# Substitutions in an antibody Fv directed at a Leptospira glycine cleavage H protein

A surface that mixes exposed aromatic rings with charged side chains and open backbone poses a chemical problem: a binder must cover the nonpolar groups without leaving the polar ones short of partners. The site studied here, on the lipoyl-binding domain of the glycine cleavage system H protein from Leptospira borgpetersenii serovar Hardjo-bovis, was of this kind.

Target sequence: TALIGISDFAQSALGDIVFVDLPKSGKTVKQFETFGTIESVKAAEDLYAPVGGEVIESNSALSKNPGDVNSKPFDSWMIKVK

Starting antibody Fv: VH: QVQLVQSGAEVKKPGSSVKVSCKSSGGNYQLYVISWVRQAPGQGLDWMGGILPMPQKTAYAQKFQGRVTISADIFSNTAYMELNSLTSEDTAVYFCARFDIFIIGTNDLVWGQGTTVTVSS VL: QSALTQPPAVSGTPGQRVTISCSGSDSNTGSYGVNWYQQFPGTAPKLLIYSDNYRPSVVPDRFSGSKSGTSASLAISGLQSEDEAEYYCAAGQSLISLGVFGGGTQLTVL

Predicted complex (target, then binder):
């Protein structure tokens, strides 16, 4: 199982996060394939998977509180992949 | 434990081009950005451009637009910066820097050792 | 002429607290987190502070950052001779760009 998200340095470079779109459980992603999108007040960016696998869980808390990516960067995993 | 190793020093004539490499080694593979910064003797830092190798997305500083080409080979973990139409004002140390994006919690920015490019007539 | 203004030089004595300013505008330091870099002669820069006031774990806690409005500040407490270096602020970064660097400040430890 791997937890995928973005780095602390990357969230700081993006600025205030206002929206995160994550895949549903059961979707298969390939290495280097997009798995979702992230939007800040300045830009929208694609999220890329560093490893391939089946998404077993998406962090729905980030859909409700996308600013957690900025305030809790070490805890704000986005997807779990097996 | 990621290390960036850059290609060696270069001496170039005006009007020619230079291509500097930056190879990532150590650590686990991650998706990352490679950024290029130069510093002329006695001068400050000057961001040139960067690349996110997947999906090969680049950005360039306006000052260098049209003269610089940044590329990457994700299979060899090597990024390249090519600067064309060199003048003596391009004499500088050229640095690459890396940070990982799609991994939780890292705040590391890793720098290469620098590559001295001397443009002399 | 950098969009980010730093004093060219600052000095202090061992044990003192010194600050280095970085003046920007609403469009850079007012809208982006400010990073600070330390550079010794002949070496690559090193990240000291990011997002205004966060410090990588490897950086001693006597280095701190702050921002008020569009003006950012790097503070170095307990000044040591080893702190003699050039210091740069930067703002306006994106995922690919490191943004614009200030002109740099030479810190001399007397």
């Amino acid at each position: 199982t791997a937890l995928i998200g973005i780095s602390d340095f990357a969230q700081s470079a993006l600025g205030d996060i206002v929206f995160v779109d994550l895949p549903k459980s059961g979707k298969t992603v390939k290495q280097f394939e997009t798995f979702g999108t992230i939007e800040s007040v300045k830009a929208a960016e694609d999220l890329y998977a560093p490893v391939g696998g089946e998404v077993i869980e998406s962090n729905s808390a980030l859909s409700k509180n996308p600013g957690d990516v900025n305030s809790k960067p070490f805890d704000s995993w986005m997807i779990k992949v097996k | 434990q990621v290390q960036l190793v850059q290609s060696g020093a270069e001496v170039k004539k005006p009007g020619s081009s230079v291509k500097v490499s930056c190879k990532s080694s150590g650590g686990n593979y991650q998706l990352y950005v490679i950024s290029w910064v130069r510093q002329a003797p006695g001068q400050g830092l000057d961001w040139m451009g960067g690349i996110l190798p997947m999906p090969q997305k680049t950005a360039y500083a306006q000052k260098f637009q049209g003269r610089v080409t940044i590329s990457a080979d994700i299979f060899s973990n090597t990024a390249y910066m090519e600067l064309n139409s060199l003048t003596s004002e391009d004499t500088a140390v050229y640095f690459c820097a890396r940070f990982d994006i799609f991994i939780i919690g890292t705040n590391d920015l890793v720098w290469g050792q620098g590559t001295t490019v001397t443009v002399s007539s | 002429q950098s969009a980010l203004t730093q004093p060219p030089a600052v000095s202090g004595t061992p044990g003192q607290r010194v600050t280095i300013s970085c003046s920007g505008s609403d469009s850079n330091t007012g809208s982006y987190g400010v990073n600070w870099y330390q550079q010794f002669p002949g070496t690559a820069p090193k990240l000291l502070i990011y997002s205004d006031n966060y410090r990588p774990s490897v950086v001693p806690d006597r280095f701190s950052g702050s921002k008020s409005g569009t003006s950012a500040s790097l503070a170095i407490s307990g000044l040591q001779s080893e702190d003699e270096a050039e210091y740069y602020c930067a703002a306006g970064q994106s995922l690919i760009s490191l943004g614009v660097f200030g002109g740099g400040t030479q810190l001399t430890v007397l």

Structures and outcomes were all computed, and none was measured in a laboratory. Each candidate was built from the working design, the best so far, and compared with it. Antibody residues are labelled heavy or light, and numbering runs sequentially along each chain.

## 1. Heavy I103V/I104P

In CDR-H3, heavy I103 hydrogen-bonded to target S7, backbone to backbone, while heavy I104 lay against target L3, I4, G5, F74 and W77. Changing both gave a predicted loss. The complex could not be modelled with confidence, so the new contacts were unknown. Proline restricts the backbone and may have distorted the loop, although this candidate could not separate the two substitutions.

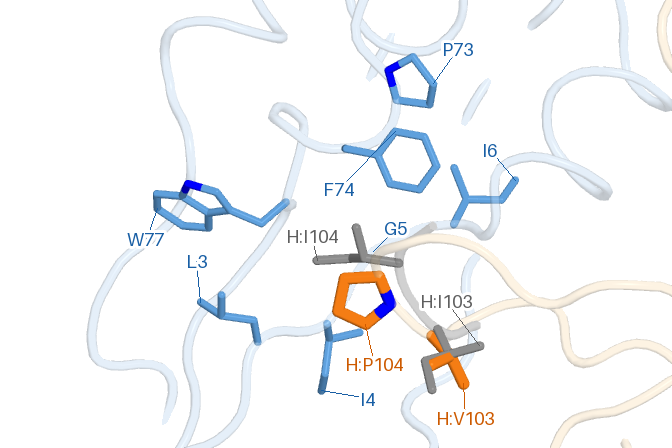
Heavy I103V/I104P is shown near target G5, F74 and W77, with old side chains in gray, new ones in orange and target residues in blue. Each close-up shows one of several predicted models, with close polar atoms joined by dashes; only those that persist from model to model count as bonds in the text.

## 2. Heavy F99S

Heavy F99, at the start of CDR-H3, rested against target F9. Serine in its place brought a predicted loss. It still reached F9, but a small hydroxyl side chain probably covered that ring less well than another aromatic ring had.

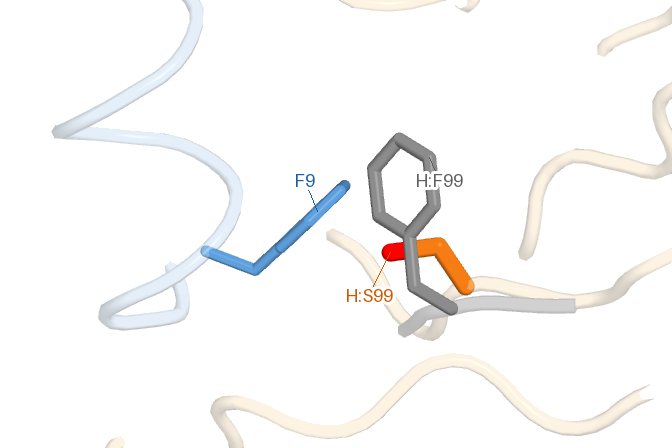
Heavy F99S is shown with target F9.

## 3. Heavy I104V

This substitution shortened the side chain that met target L3, I4, G5, F74 and W77. The result was a predicted loss. Valine kept these neighbors except L3, and with one carbon fewer it may have filled the hydrophobic patch less completely.

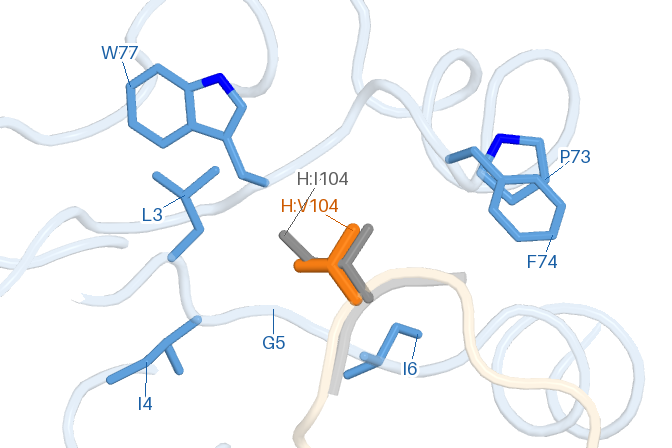
Heavy I104V is shown among target L3, I4, G5, F74 and W77.

## 4. Light L95N

Light L95 in CDR-L3 touched target A10, L14 and E45. A large predicted loss followed its replacement by asparagine, and no reliable arrangement of the complex emerged. The two side chains are similar in size, but a polar amide presumably could not reproduce leucine's fit against the nonpolar A10 and L14.

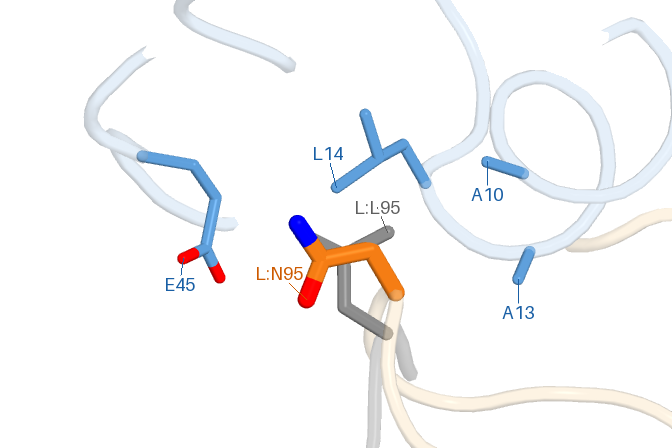
Light L95N is shown with target A10, A13, L14 and E45.

## 5. Heavy I101V

Heavy I101 in CDR-H3 formed a main-chain hydrogen bond with target S7 and touched target A10. Valine produced a predicted gain and entered the working design. The bond to S7 remained and the contact with A10 disappeared. The contacts alone did not explain the gain, though a smaller branched side chain may have let the loop settle more comfortably.

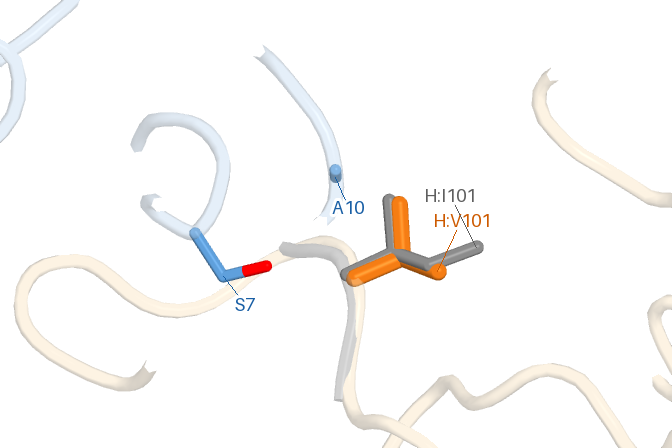
Heavy I101V is shown with target S7 and A10.

## 6. Heavy Y29K/L109W

Heavy Y29 in CDR-H1 had no persistent contact with the target, whereas heavy L109 in CDR-H3 adjoined target F9. Together the substitutions caused a large predicted loss. Heavy K29 found no lasting partner, and heavy W109 still met F9. Some contacts formed elsewhere, but heavy F99 lost target A10, and heavy T106 and N107 lost target D8. The bulky tryptophan may have displaced the loop, though a contribution from the lysine could not be excluded.

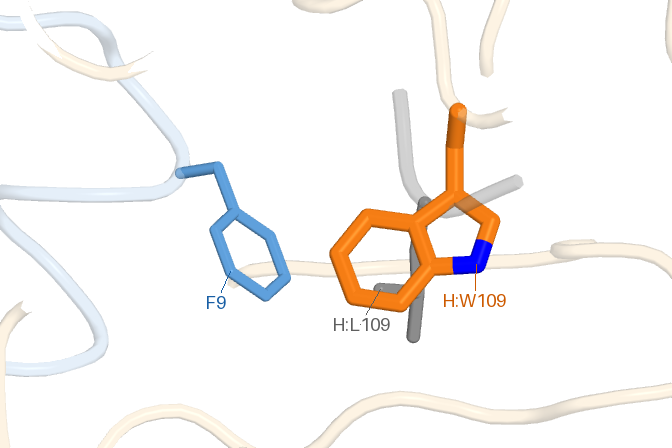
Heavy L109W is shown with target F9.

## 7. Heavy F99K

In the working design, heavy F99 now touched both F9 and A10 of the target. Lysine registered a predicted loss. It retained only F9, and heavy N107 slipped away from target D8. As with serine, the missing ring was a likely cause, here compounded by a charge beside nonpolar residues.

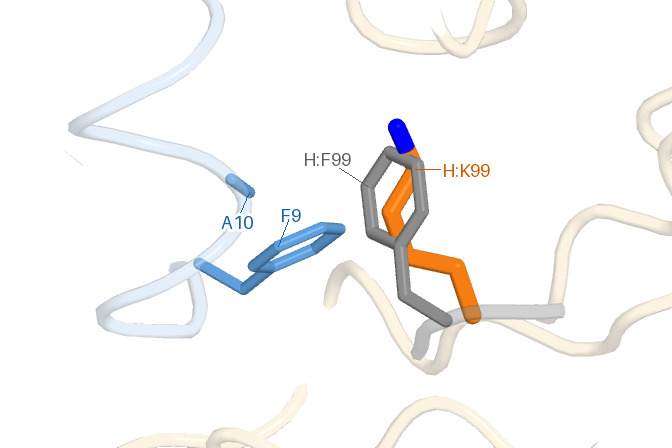
Heavy F99K is shown with target F9 and A10.

## 8. Heavy G105F/T106E

In CDR-H3, heavy G105 grazed target F74, and the backbone of heavy T106 bonded to that of target D8. This pair led to a large predicted loss. Both new side chains made only marginal contact, and the bond to D8 vanished. The light chain picked up hydrogen bonds to target Q11 and S12, evidently without compensating. Losing glycine's flexibility or placing a carboxylate near D8 could each have been responsible.

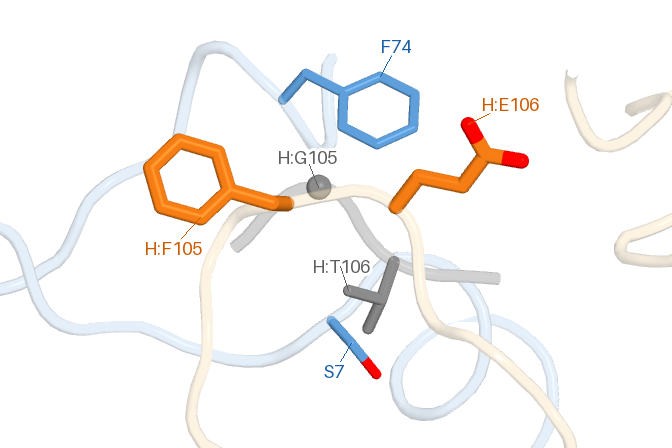
Heavy G105F/T106E is shown with target S7 and F74.

## 9. Light G33N

Light G33 in CDR-L1 made no consistent contact with the target. Asparagine yielded a predicted gain and was carried forward. The new residue hydrogen-bonded to the backbone of target S12, which suggested that it supplied a polar partner where glycine had offered no side chain.

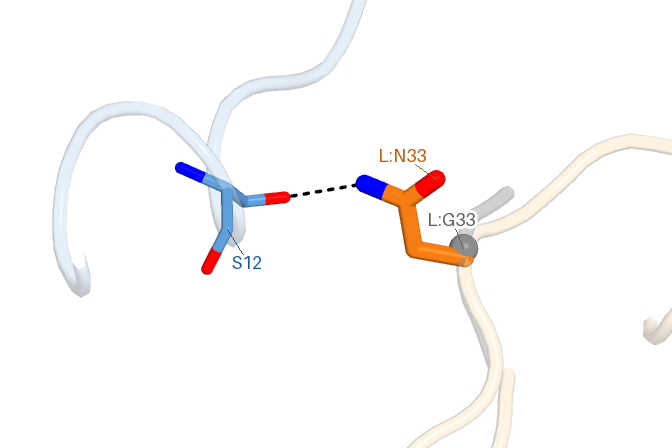
Light G33N is shown with target S12.

## 10. Heavy D100G

Heavy D100 in CDR-H3 took part in a backbone hydrogen bond with target S7. Removing its side chain incurred a large predicted loss. The bond survived and heavy V101 reached target A10, but heavy N107 left target D8. These changes hardly accounted for so large an effect. The aspartate may have helped to hold the loop in shape, with glycine leaving it too flexible.

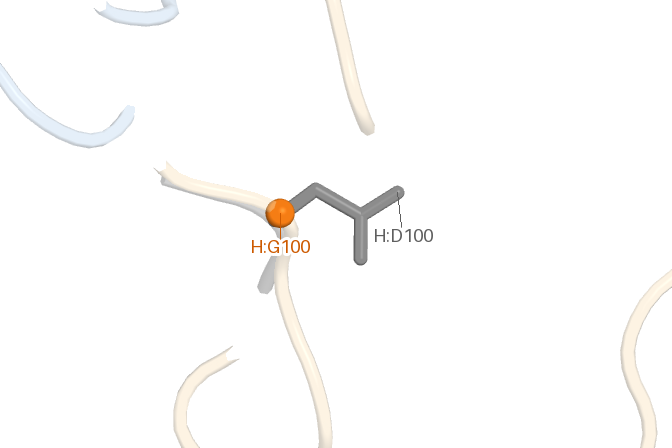
Heavy D100G is shown with no target residue close enough to be drawn.

## 11. Heavy I103V

Heavy I103, bonded through its backbone to target S7, was this time changed alone. The prediction was essentially unchanged, and the working design kept isoleucine. Valine preserved the bond, as expected for a main-chain interaction. This pointed to heavy I104P as the likelier cause of the loss in candidate 1, although the working design had changed since then.

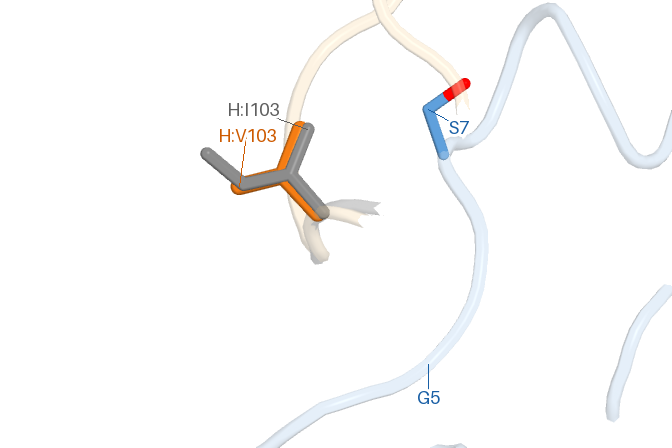
Heavy I103V is shown with target G5 and S7.

## 12. Heavy T106S

This substitution removed a methyl group from heavy T106, whose backbone bonded to target D8. A predicted loss resulted. Serine nevertheless formed backbone bonds with both D8 and F9, and heavy F102 gained contact with target P50. The contacts therefore gave no explanation, but threonine's branching may have steadied the loop.

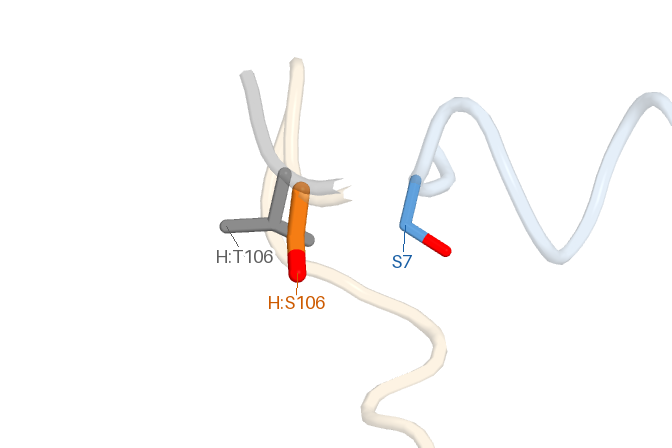
Heavy T106S is shown with target S7.

## 13. Heavy T106N/N107T

These CDR-H3 neighbors both engaged target D8, heavy T106 through its backbone and heavy N107 through close contact. Exchanging them came with a large predicted loss. Heavy N106 bonded to the backbone of D8 and F9, and heavy T107 stayed against D8, but heavy I103 lost its bond to target S7. The exchange may have shifted the loop along this stretch, and neither substitution could be singled out.

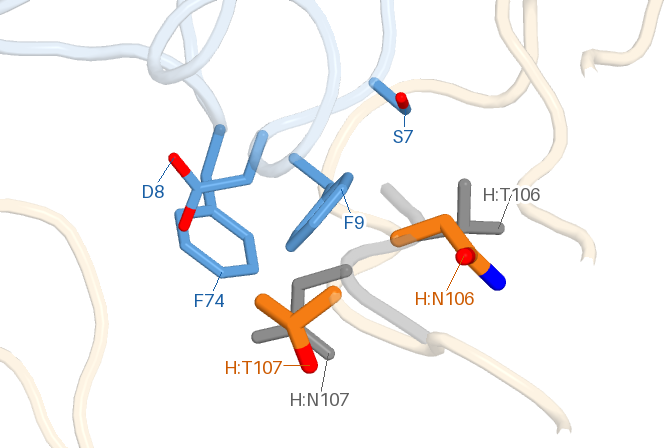
Heavy T106N/N107T is shown with target S7, D8, F9 and F74.

## 14. Light L95I

At this stage light L95 made steady contact only with target E45. Its isomer isoleucine gave a large predicted loss. The new side chain touched target A10 and L14 instead of E45. Taken with the asparagine result, this suggested that the position required leucine's shape as well as its hydrophobicity, since isoleucine branches closer to the backbone.

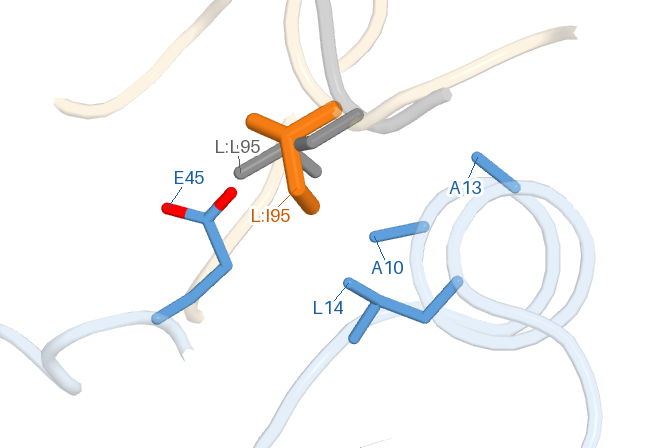
Light L95I is shown with target A10, A13, L14 and E45.

## 15. Heavy N107D

Heavy N107 sat against target D8. Converting its amide to a carboxylate meant a predicted loss. The aspartate only brushed D8 and F9, consistent with repulsion between neighboring negative charges.

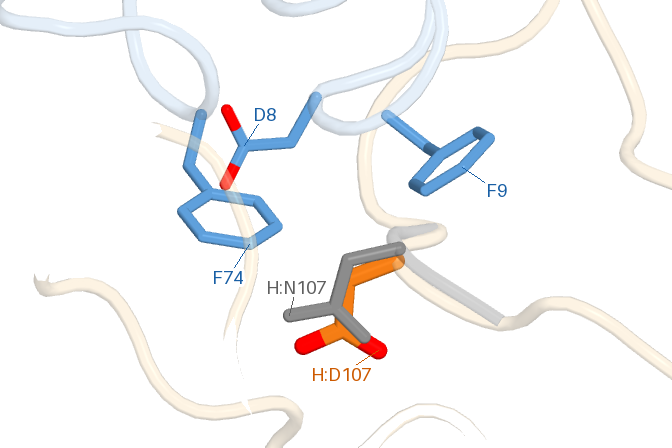
Heavy N107D is shown with target D8, F9 and F74.

## 16. Heavy P53T with light S31R

Heavy P53 in CDR-H2 had no regular target partner, while light S31 in CDR-L1 shared a backbone hydrogen bond with target K42. The combination delivered a predicted gain, and both substitutions joined the working design.

Neither new residue held a lasting contact with the target. Instead, heavy M54 reached target Y48, heavy N107 hydrogen-bonded to target D8, and light Q93 gave up target F9 while gaining a backbone bond with K42. The benefit was probably indirect, arising from small loop adjustments, and could not be assigned to either substitution.

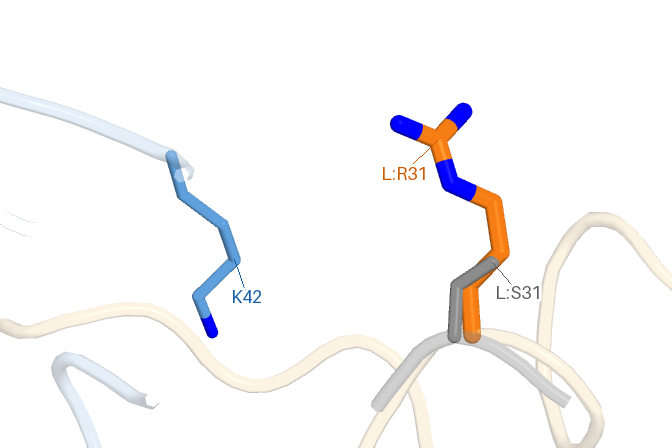
Light S31R is shown with target K42.

## 17. Heavy F99N

Heavy F99 still covered target F9 and A10. With asparagine there, the predicted loss was large. Only the F9 contact remained at this position. Heavy T106 and N107 lost their hydrogen bonds to target D8, although heavy G105 acquired one, and heavy M54 left target Y48. Serine, lysine and asparagine had all reached F9, so the aromatic surface apparently mattered more than proximity alone.

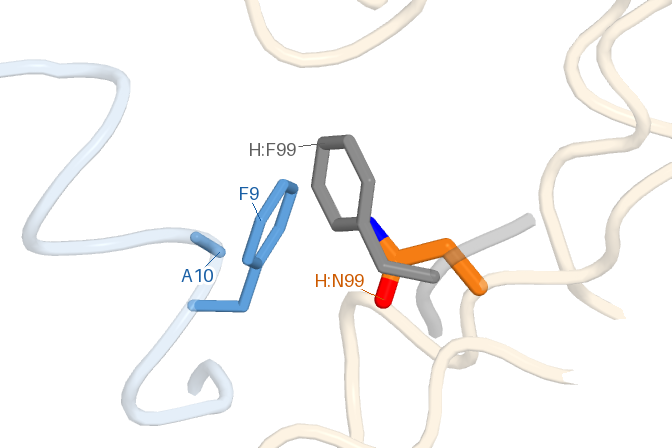
Heavy F99N is shown with target F9 and A10.

## 18. Light N35K

Light N35 in CDR-L1 lay at the edge of contact with target F9. Lengthening it to lysine resulted in a predicted loss. The lysine met F9 more fully, but heavy N107 lost its hydrogen bond to target D8 and light Q93 lost target A13. A long, charged side chain may have crowded the residues around F9.

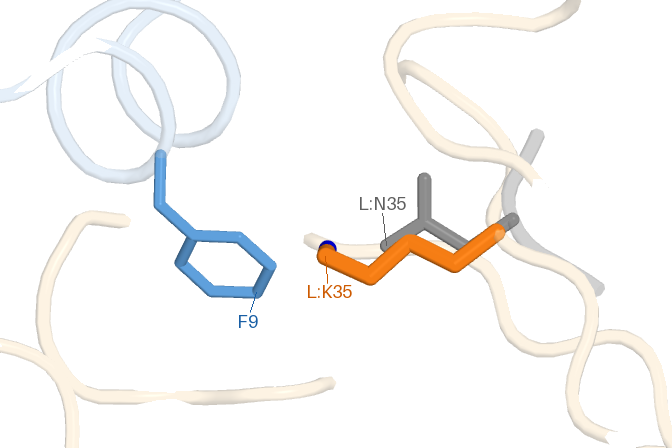
Light N35K is shown with target F9.

## The resulting design and the preferences of the site

The best design was candidate 16, carrying heavy P53T/I101V and light S31R/G33N. It showed a large predicted gain over the starting Fv, and its interface was modelled with confidence.

Final antibody Fv: VH: QVQLVQSGAEVKKPGSSVKVSCKSSGGNYQLYVISWVRQAPGQGLDWMGGILTMPQKTAYAQKFQGRVTISADIFSNTAYMELNSLTSEDTAVYFCARFDVFIIGTNDLVWGQGTTVTVSS VL: QSALTQPPAVSGTPGQRVTISCSGSDSNTGRYNVNWYQQFPGTAPKLLIYSDNYRPSVVPDRFSGSKSGTSASLAISGLQSEDEAEYYCAAGQSLISLGVFGGGTQLTVL

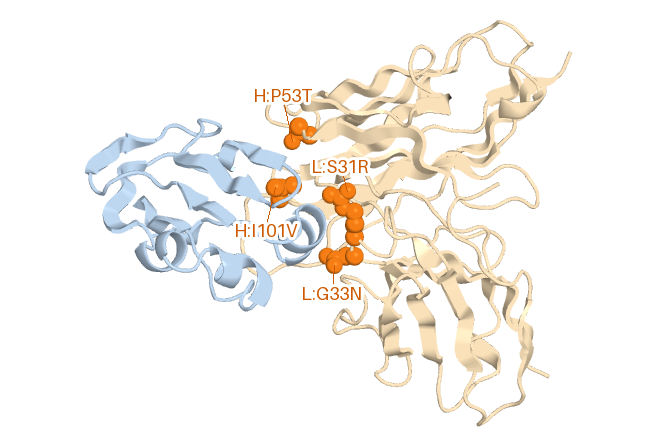
The whole final complex is shown with the target in pale blue, the antibody in pale orange and the side chains that differ from the start as orange spheres.

The predictions favored a CDR-H3 whose backbone followed target S7 and D8, with hydrogen bonds from heavy D100, V101, I103 and T106. Side chains mattered even at these backbone contacts: aspartate was preferred at heavy 100, valine at heavy 101 and threonine at heavy 106, while heavy 103 accepted isoleucine or valine. Among polar contacts, the models favored neutral amides at heavy 107, facing target D8, and at light 33, facing the backbone of target S12.

The preferred nonpolar groups were an aromatic ring at heavy 99 against target F9 and A10, isoleucine at heavy 104 against target F74 and W77, and leucine at light 95 against target A10, L14 and E45. Other contacts were present but never varied. Heavy F102 met target I6, L47 and Y48, heavy L31 and M54 covered target F32 and Y48, heavy K57 formed a salt bridge with target E45, and light Y50 hydrogen-bonded to target D8.

The predictions disfavored polar replacements at heavy 99, a shorter side chain at heavy 104, asparagine or isoleucine at light 95, glycine at heavy 100, negative charge at heavy 107 and lysine at light 35. Proline or added bulk in CDR-H3 also accompanied predicted losses, though only in paired substitutions. Overall, the models favored modest changes that kept CDR-H3 aligned with target S7 and D8, and a new contact was no guarantee of a predicted gain.